A binder for the NGF domain-containing protein from Panagrolimaidae faced a site of mixed chemistry. Its strands and loops presented aromatic and aliphatic side chains alongside charged groups and exposed backbone. Covering nonpolar surface is generally rewarded, but every polar group taken out of water needs a new partner.

The target sequence was: MTSTQCAIVVLSFALAGFGFPSADYRSFGQQSKEKVDACDQVAAWEEVTEARNVNGDIVRVAQNQESGPQIFYTVRCNSVGEMPCRGIQASISSRCETRLNAMAAIVEDETRSNGLRWDMIMVPGQCVCAEFLNNTLSIS

The starting design, a helical minibinder of 89 residues, was: MSEEQIAQEVASMLYNMDKYIEGLKDDEISEENKKTFKKLKRKILKNINDPEKLKEELKKLKEFLKKIANSEEMKEMVEMVEKVLEYFN

Predicted complex (target, then binder):
């Protein structure tokens, strides 16, 4: 196992396995535990070919045949649609939302002599529970 | 930002920087400097769960990249590391 392969495997274990799980926590025995997550999430290493940058512009993520695709460790809600959060009062509207994080990427830039620049692109980074509190005015 | 989110961003950044650096030609970066980058990458990943050490190792990466930067893209890599370091303030 080379140092590069070890680093990739260690990164996967550090982010996915014991320190940063890359898969959701669902199991068929989950109901017997003291804790249940409000939202189901999925973590993975994903290719990104096009994204919105932090300035709101659509940018093309550079691909290099010798280097291969750029990949990013992403976290998103494990649902196609908006799922309500578990453990929220039935009278309170809620949903699990994927939120984007800024991540460094090399992108195409025709104004550069080599056609490339580094940018911050928005990539799925977390799944959070959002509550929609209709009577928030009563807080003050 | 959570420690998990910081680690996530650092890991993605290092992976993509490594791929970019591996694609550079001999006149753009020396083999010795490619090896130094990989050593720094490994040290950062070893300390991914220790914020004080992670910050220290990221500073070493920043200074290394500043020393060898000879293109706009490499100067931008310095900027990306600087943005990540802001999470520790």
């Amino acid at each position: 196992m080379t140092s590069t392969q070890c680093a990739i495997v260690v990164l996967s274990f550090a982010l996915a396995g014991f320190g940063f799980p890359s898969a959701d926590y669902r199991s068929f025995g989950q109901q017997s535990k003291e804790k249940v997550d409000a939202c189901d999430q999925v973590a993975a290493w994903e290719e990104v070919t096009e994204a919105r940058n932090v300035n709101g512009d659509i940018v093309r993520v550079a691909q290099n045949q010798e280097s291969g695709p750029q990949i990013f460790y992403t976290v998103r809600c494990n649902s196609v649609g908006e799922m309500p959060c578990r453990g929220i009062q039935a009278s309170i509207s809620s949903r699990c939302e994927t939120r984007l994080n800024a991540m460094a990427a090399i992108v195409e830039d025709e104004t550069r002599s080599n056609g490339l620049r580094w940018d911050m692109i928005m990539v799925p980074g977390q799944c959070v529970c959002a509550e929609f509190l209709n009577n928030t005015l009563s807080i003050s | 930002m959570s420690e998990e989110q910081i680690a996530q961003e650092v890991a993605s950044m290092l992976y993509n920087m490594d791929k970019y650096i591996e694609g550079l030609k001999d006149d753009e970066i020396s083999e010795e400097n490619k090896k130094t980058f990989k050593k720094l990458k490994r040290k950062i990943l070893k300390n991914i769960n220790d914020p004080e050490k992670l910050k220290e190792e990221l500073k070493k990466l920043k200074e290394f990249l500043k020393k060898i930067a000879n293109s706009e893209e490499m100067k931008e890599m310095v900027e990306m590391v600087e943005k990540v370091l802001e999470y520790f303030n």

All structures and binding effects here were computed, not measured, and could be mistaken. The binder met the target mainly through helices 1 and 4. At each step, a script made one or two mutations in the incumbent, the best binder design so far.

## Step 1: Glu72 and Met77

On helix 4, Glu72 to Val was paired with Met77 to Val. The glutamate had grazed the target's Arg112, and the methionine had rested on its Trp118. With both mutations in the binder, predicted affinity fell.

The valines kept those contacts, but the binder shifted. Its Glu73 gained contact with target Asn114 and lost a backbone hydrogen bond to Trp118. Valine's short, branched side chain may have suited this helix poorly.

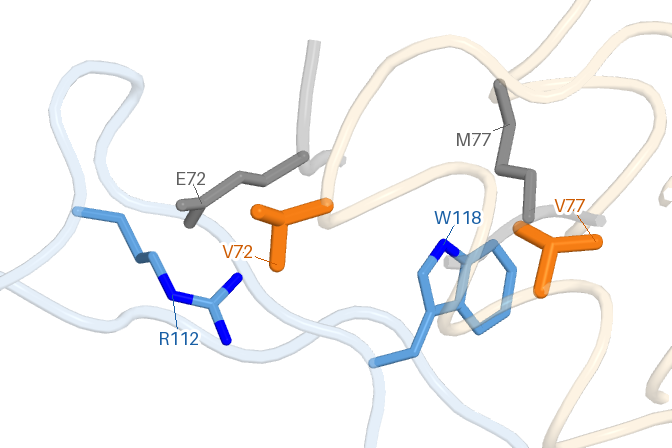
Met77 to Val and Glu72 to Val, with old side chains in gray, new ones in orange, and target Arg112 and Trp118 in blue. The close-ups each come from a single predicted structure, whose polar contacts are dashed; the text goes by what most predictions agree on, which may be fewer bonds.

## Step 2: Ala7 and Glu76

Ala7 to Asp came with Glu76 to Gln. Ala7 had no lasting partner, whereas Glu76 formed a salt bridge with target Arg112, lay against Arg117 and Trp118, and hydrogen-bonded to the Trp118 backbone. The variant was predicted to perform far worse than the incumbent.

No reliable binding arrangement emerged. Loss of the salt bridge was a plausible cause, although the new aspartate could have contributed.

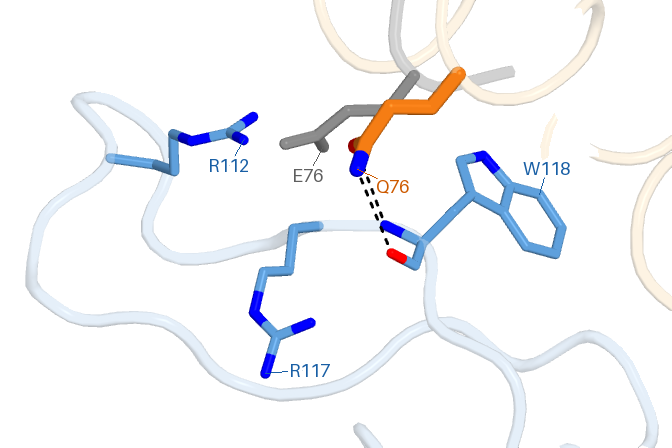
Glu76 to Gln, with target Arg112, Arg117 and Trp118.

## Step 3: Glu72 and Glu76

Glu76 to Gln recurred with Glu72 to Asp, altering both a salt bridge and a glancing contact to target Arg112. Relative to the incumbent, the pair greatly weakened the modelled association.

Again the binder could not be placed with confidence. The shared mutation suggested a need for charge at position 76, since glutamine has nearly glutamate's shape, but it was never tested alone.

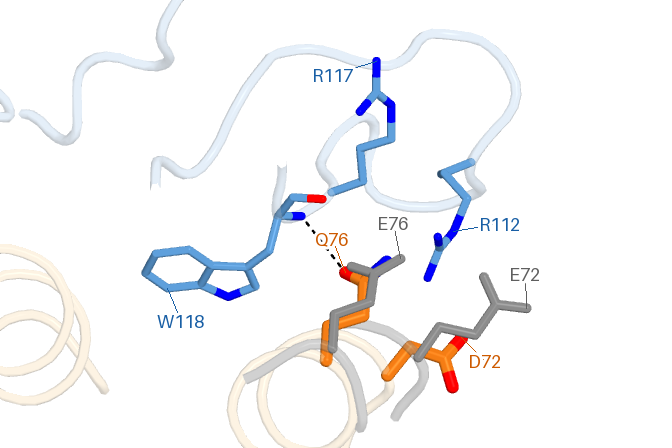
Glu76 to Gln and Glu72 to Asp, with target Arg112, Arg117 and Trp118.

## Step 4: Lys19 and Glu22

Helix 1 received Lys19 to Val and Glu22 to Lys. Lys19 had lain against target Ser67 and Gly68, hydrogen-bonding to the serine, while Glu22 had no steady contact. The binder ended up with better predicted binding, and this variant became the incumbent.

In a shifted pose, Val19 met target Gln65 and kept its backbone hydrogen bond to Ser67, which Lys22 now touched. The pair may have fitted this loop better, though their contributions could not be separated.

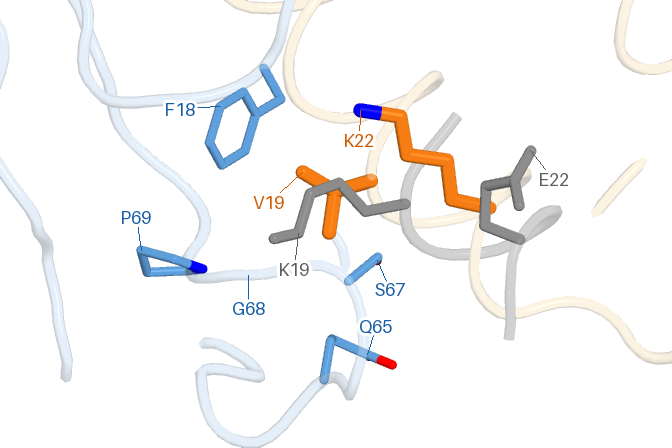
Lys19 to Val and Glu22 to Lys, with target Gln65, Ser67 and Gly68.

## Step 5: Gln8 and Glu9

Gln8 to Glu and Glu9 to Tyr replaced residues that had, respectively, leaned on target Tyr73 and brushed Ala102. The combination was computed to be unfavorable for binding.

Glu8 stayed on Tyr73, and Tyr9 spread over target Ala102, Met103 and Met120. The added contact did not explain the decline; a cost for partly burying the new charge was one possibility.

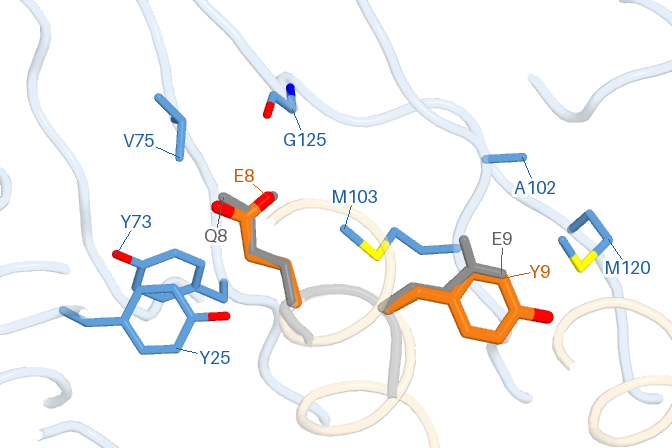
Gln8 to Glu and Glu9 to Tyr, with target Tyr73, Ala102, Met103 and Met120.

## Step 6: Lys83

Lys83 to Arg changed a helix 4 residue that only just reached target Met120. This binder was expected to bind about as strongly as the incumbent, which was retained.

Arginine lay more fully against Met120, but closer contact from another charged side chain apparently offered little.

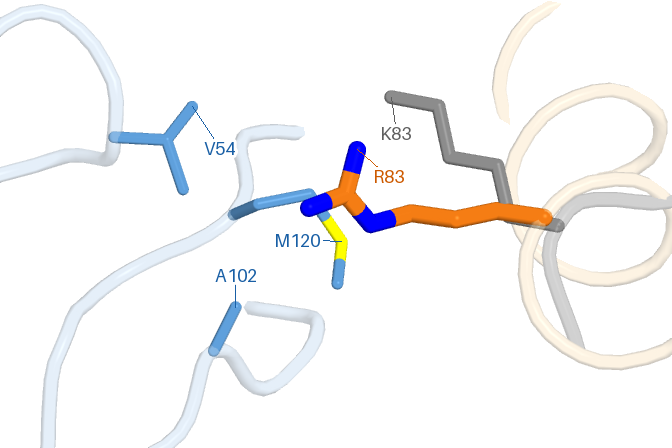
Lys83 to Arg, with target Val54, Ala102 and Met120.

## Step 7: Gln8 and Glu72

Gln8 to Met was combined with Glu72 to Val. The glutamine had rested on target Tyr73, and the glutamate had skimmed Arg112. With these mutations, predicted affinity held roughly level, and neither was kept.

The pose moved, yet both contacts persisted, suggesting some tolerance for nonpolar side chains at these positions.

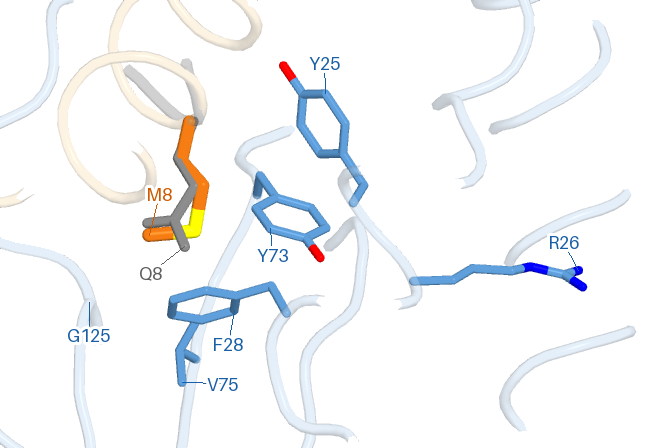
Gln8 to Met, with target Tyr73, Val75 and Gly125.

## Step 8: Glu73

Glu73 to Asp shortened a helix 4 residue that formed a salt bridge with target Arg112 and, through its own backbone, a hydrogen bond with Trp118. In the prediction, the variant performed far worse than the incumbent.

No dependable complex was found. Because aspartate keeps the charge with one methylene fewer, reach probably mattered, although its lower helix propensity could also have played a part.

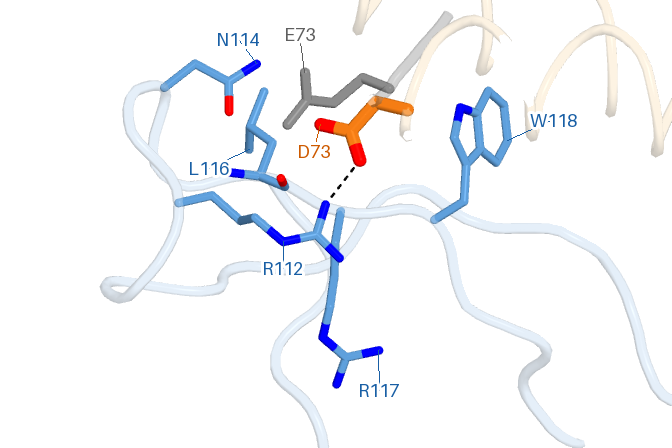
Glu73 to Asp, with target Arg112, Asn114 and Trp118.

## Step 9: Met1

Met1 to Leu altered the binder's amino terminus, which had no persistent contact with the target. Relative to the incumbent, it sharply weakened the predicted association.

Leucine found no steady partner either. The pose shifted and binder Tyr15 met target Gln70, but the contacts did not account for so large a loss.

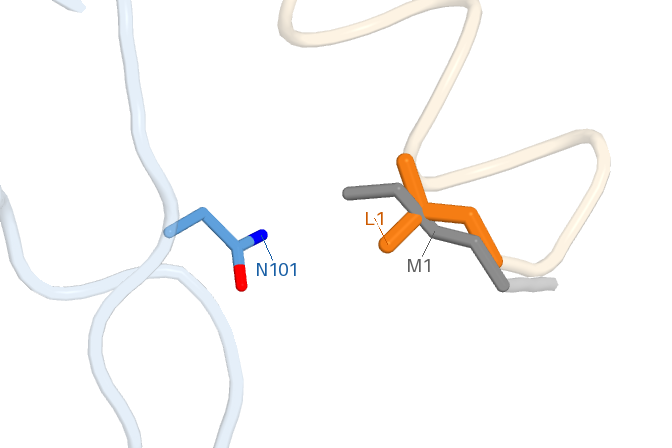
Met1 to Leu, with target Asn101.

## Step 10: Lys83

Lys83 to Ile replaced the lysine at the fringe of target Met120. The binder ended up binding better in the model, and the mutation was carried forward.

Isoleucine settled against Met120. Arginine had done so without benefit, so the gain probably came from giving the methionine an uncharged, hydrophobic neighbor.

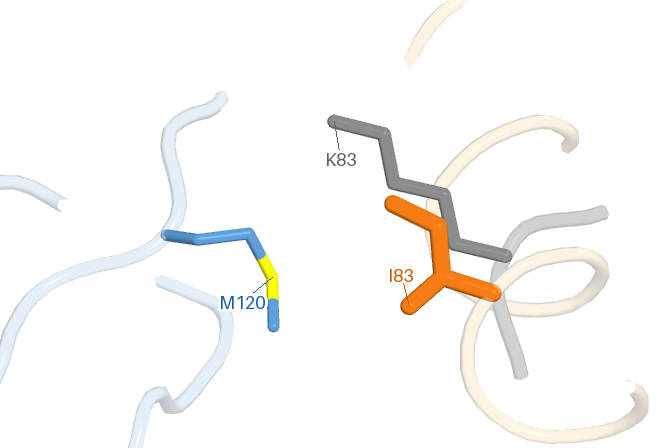
Lys83 to Ile, with target Met120.

## Step 11: Glu9 and Asn49

Glu9 to Trp accompanied Asn49 to Met. Glu9 had lightly touched target Asn101, Ala102, Met103 and Met120; Asn49, in a loop, had no regular partner. The pair was predicted to be strongly unfavorable for binding.

Trp9 lay on Met120, while Met49 remained unengaged. Binder Glu76, Met80 and Ile83 lost their packing against target Arg117, Trp118 and Met120, respectively. The bulky indole may have crowded helix 4.

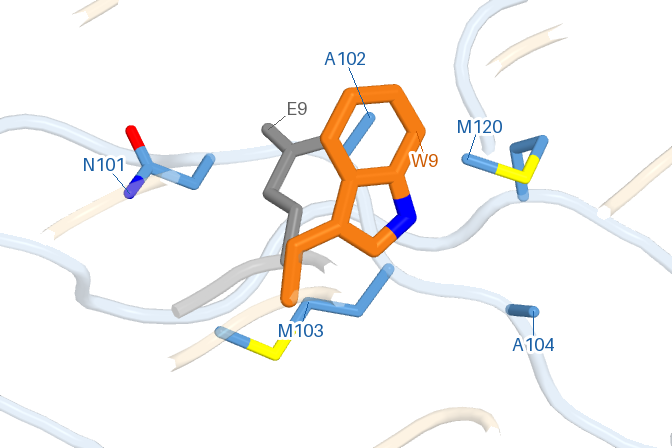
Glu9 to Trp, with target Asn101, Ala102, Met103 and Met120.

## Step 12: Gln5 and Met77

Gln5 to Arg was evaluated with Met77 to Leu. Gln5, on helix 1, had grazed target Asn101 and Gln126, and Met77 had lain on Trp118. This binder was computed to bind much more weakly than the incumbent.

Arg5 touched and hydrogen-bonded to Asn101. Leu77 still met Trp118, but binder Met17 no longer did. As with valine earlier, a branched residue at 77 may have disturbed the fit around the indole, though neither mutation was isolated.

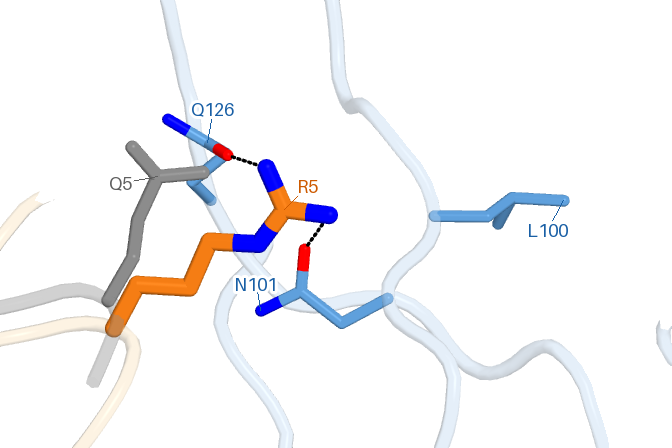
Gln5 to Arg, with target Leu100, Asn101 and Gln126.

## Step 13: Lys41

Lys41 to Val changed a helix 2 residue in faint contact with target Tyr25. With valine in place, predicted affinity stayed about the same, and the incumbent stood.

Val41 brushed target Phe20. Binder Ala11 gained contact with target Pro21, and binder Tyr15 with target Leu15 and Phe20, apparently to little net effect.

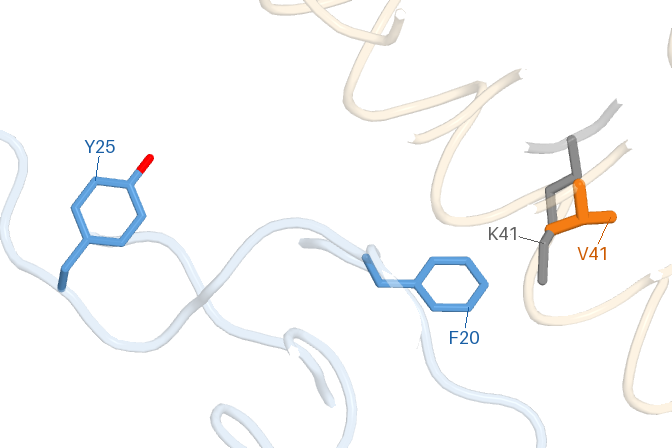
Lys41 to Val, with target Phe20 and Tyr25.

## Step 14: Ala11 and Glu73

Ala11 to Ser was joined by Glu73 to Arg. Ala11, on helix 1, had nestled against target Phe28 and Trp45; Glu73 had paired with Arg112 and hydrogen-bonded to Asn114 and Trp118. The variant's predicted performance was far worse than the incumbent's.

Its position on the target was left uncertain. Repulsion from Arg112 would fit a need for glutamate at 73, though a hydroxyl beside the aromatic rings might also have been costly.

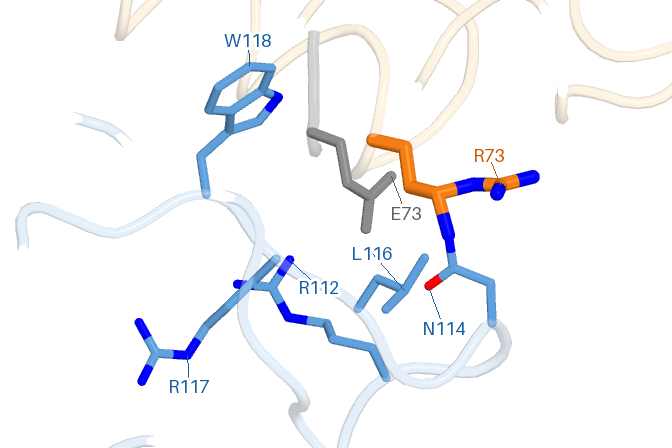
Glu73 to Arg, with target Arg112, Asn114 and Trp118.

## Step 15: Ser12

Ser12 to Leu enlarged a helix 1 residue that sat against target Phe72 and hydrogen-bonded to the Tyr73 backbone. Relative to the incumbent, the computed association was greatly weakened.

No convincing bound structure resulted. Leucine lacks a hydroxyl and was probably too large to lie so close to the strand.

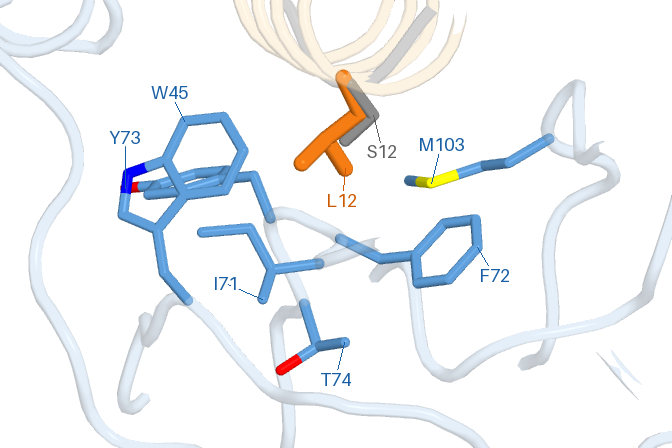
Ser12 to Leu, laid onto the earlier design's pose, with target Trp45, Phe72, Tyr73 and Met103.

## Step 16: Ile48 and Met80

Ile48 to Lys came with Met80 to Tyr. The loop residue Ile48 had skimmed target Phe28, while Met80, on helix 4, spanned Ala104, Trp118 and Met120. The binder ended up with far worse predicted binding.

Lys48 had no stable partner, and Tyr80 kept Ala104 and Met120 but lost Trp118. In the shifted pose, binder Ser12 and Met13 lost their packing against target Phe72 and Ala104. A rigid ring may have failed to fit where flexible methionine had, though the lysine could not be excluded as a cause.

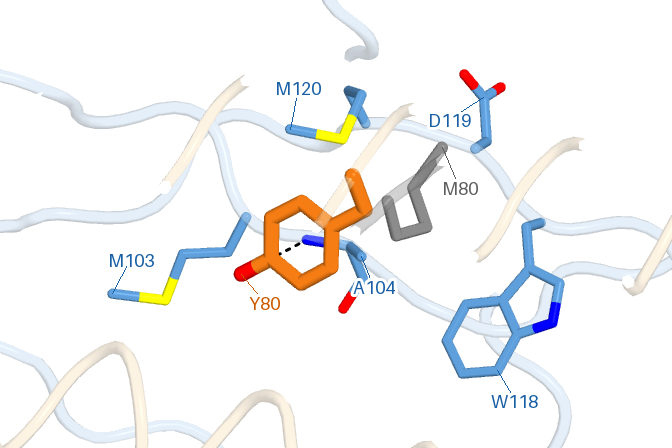
Met80 to Tyr, with target Ala104, Trp118 and Met120.

## Step 17: Ser12 and Tyr15

Helix 1 received Ser12 to Thr and Tyr15 to His. The serine had engaged target Phe72 and the Tyr73 backbone, and the tyrosine had lain against Pro21, Tyr25 and Ile71. The pair was predicted to be favorable for binding and was kept.

Thr12 preserved serine's contacts and added target Met103; unlike leucine, it offered modest bulk while retaining a hydroxyl. His15 stayed on Ile71 and hydrogen-bonded to the target's Pro69 backbone. Binder Asn16 lost contact with Phe72 but gained a hydrogen bond to the target's Ala104 backbone. Better pairing with exposed backbone probably helped, though neither mutation could be credited alone.

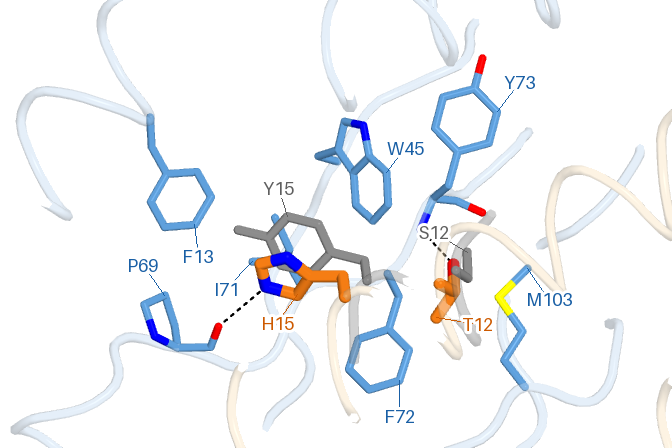
Ser12 to Thr and Tyr15 to His, with target Pro69, Ile71, Phe72, Tyr73 and Met103.

## What the site favored

The design from step 17 was the best overall, with far better predicted binding than the start. It carried Ser12 to Thr, Tyr15 to His, Lys19 to Val, Glu22 to Lys and Lys83 to Ile.

Its sequence was: MSEEQIAQEVATMLHNMDVYIKGLKDDEISEENKKTFKKLKRKILKNINDPEKLKEELKKLKEFLKKIANSEEMKEMVEMVEIVLEYFN

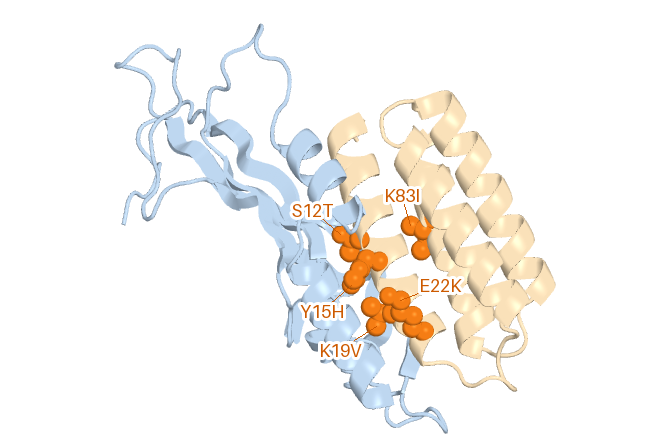
The whole final complex, with the target in pale blue, the binder in pale orange, and side chains that differ from the start as orange spheres.

The predictions favored a hydrophobic center bordered by precisely placed polar groups. Binder Met17, Tyr20, Met77 and Met80 gathered around target Trp118, while binder Met13 covered Ala104. Beside target Met120, nonpolar isoleucine at 83 was preferred to lysine or arginine. Target Arg112 was best served by glutamates at 73 and 76, with the cleaner evidence at 73.

On helix 1, the models favored a small hydroxyl-bearing residue at 12, with His15 and Asn16 also hydrogen-bonding to target backbone, and Val19 and Lys22 as a pair near the target's Ser67 loop. They argued against shortening Glu73 or putting leucine at 12. Less certainly, because the mutations came in pairs, they also disfavored removing the negative charge at 73 or 76, placing aromatic rings at 9 or 80, and replacing Met77 with a branched side chain.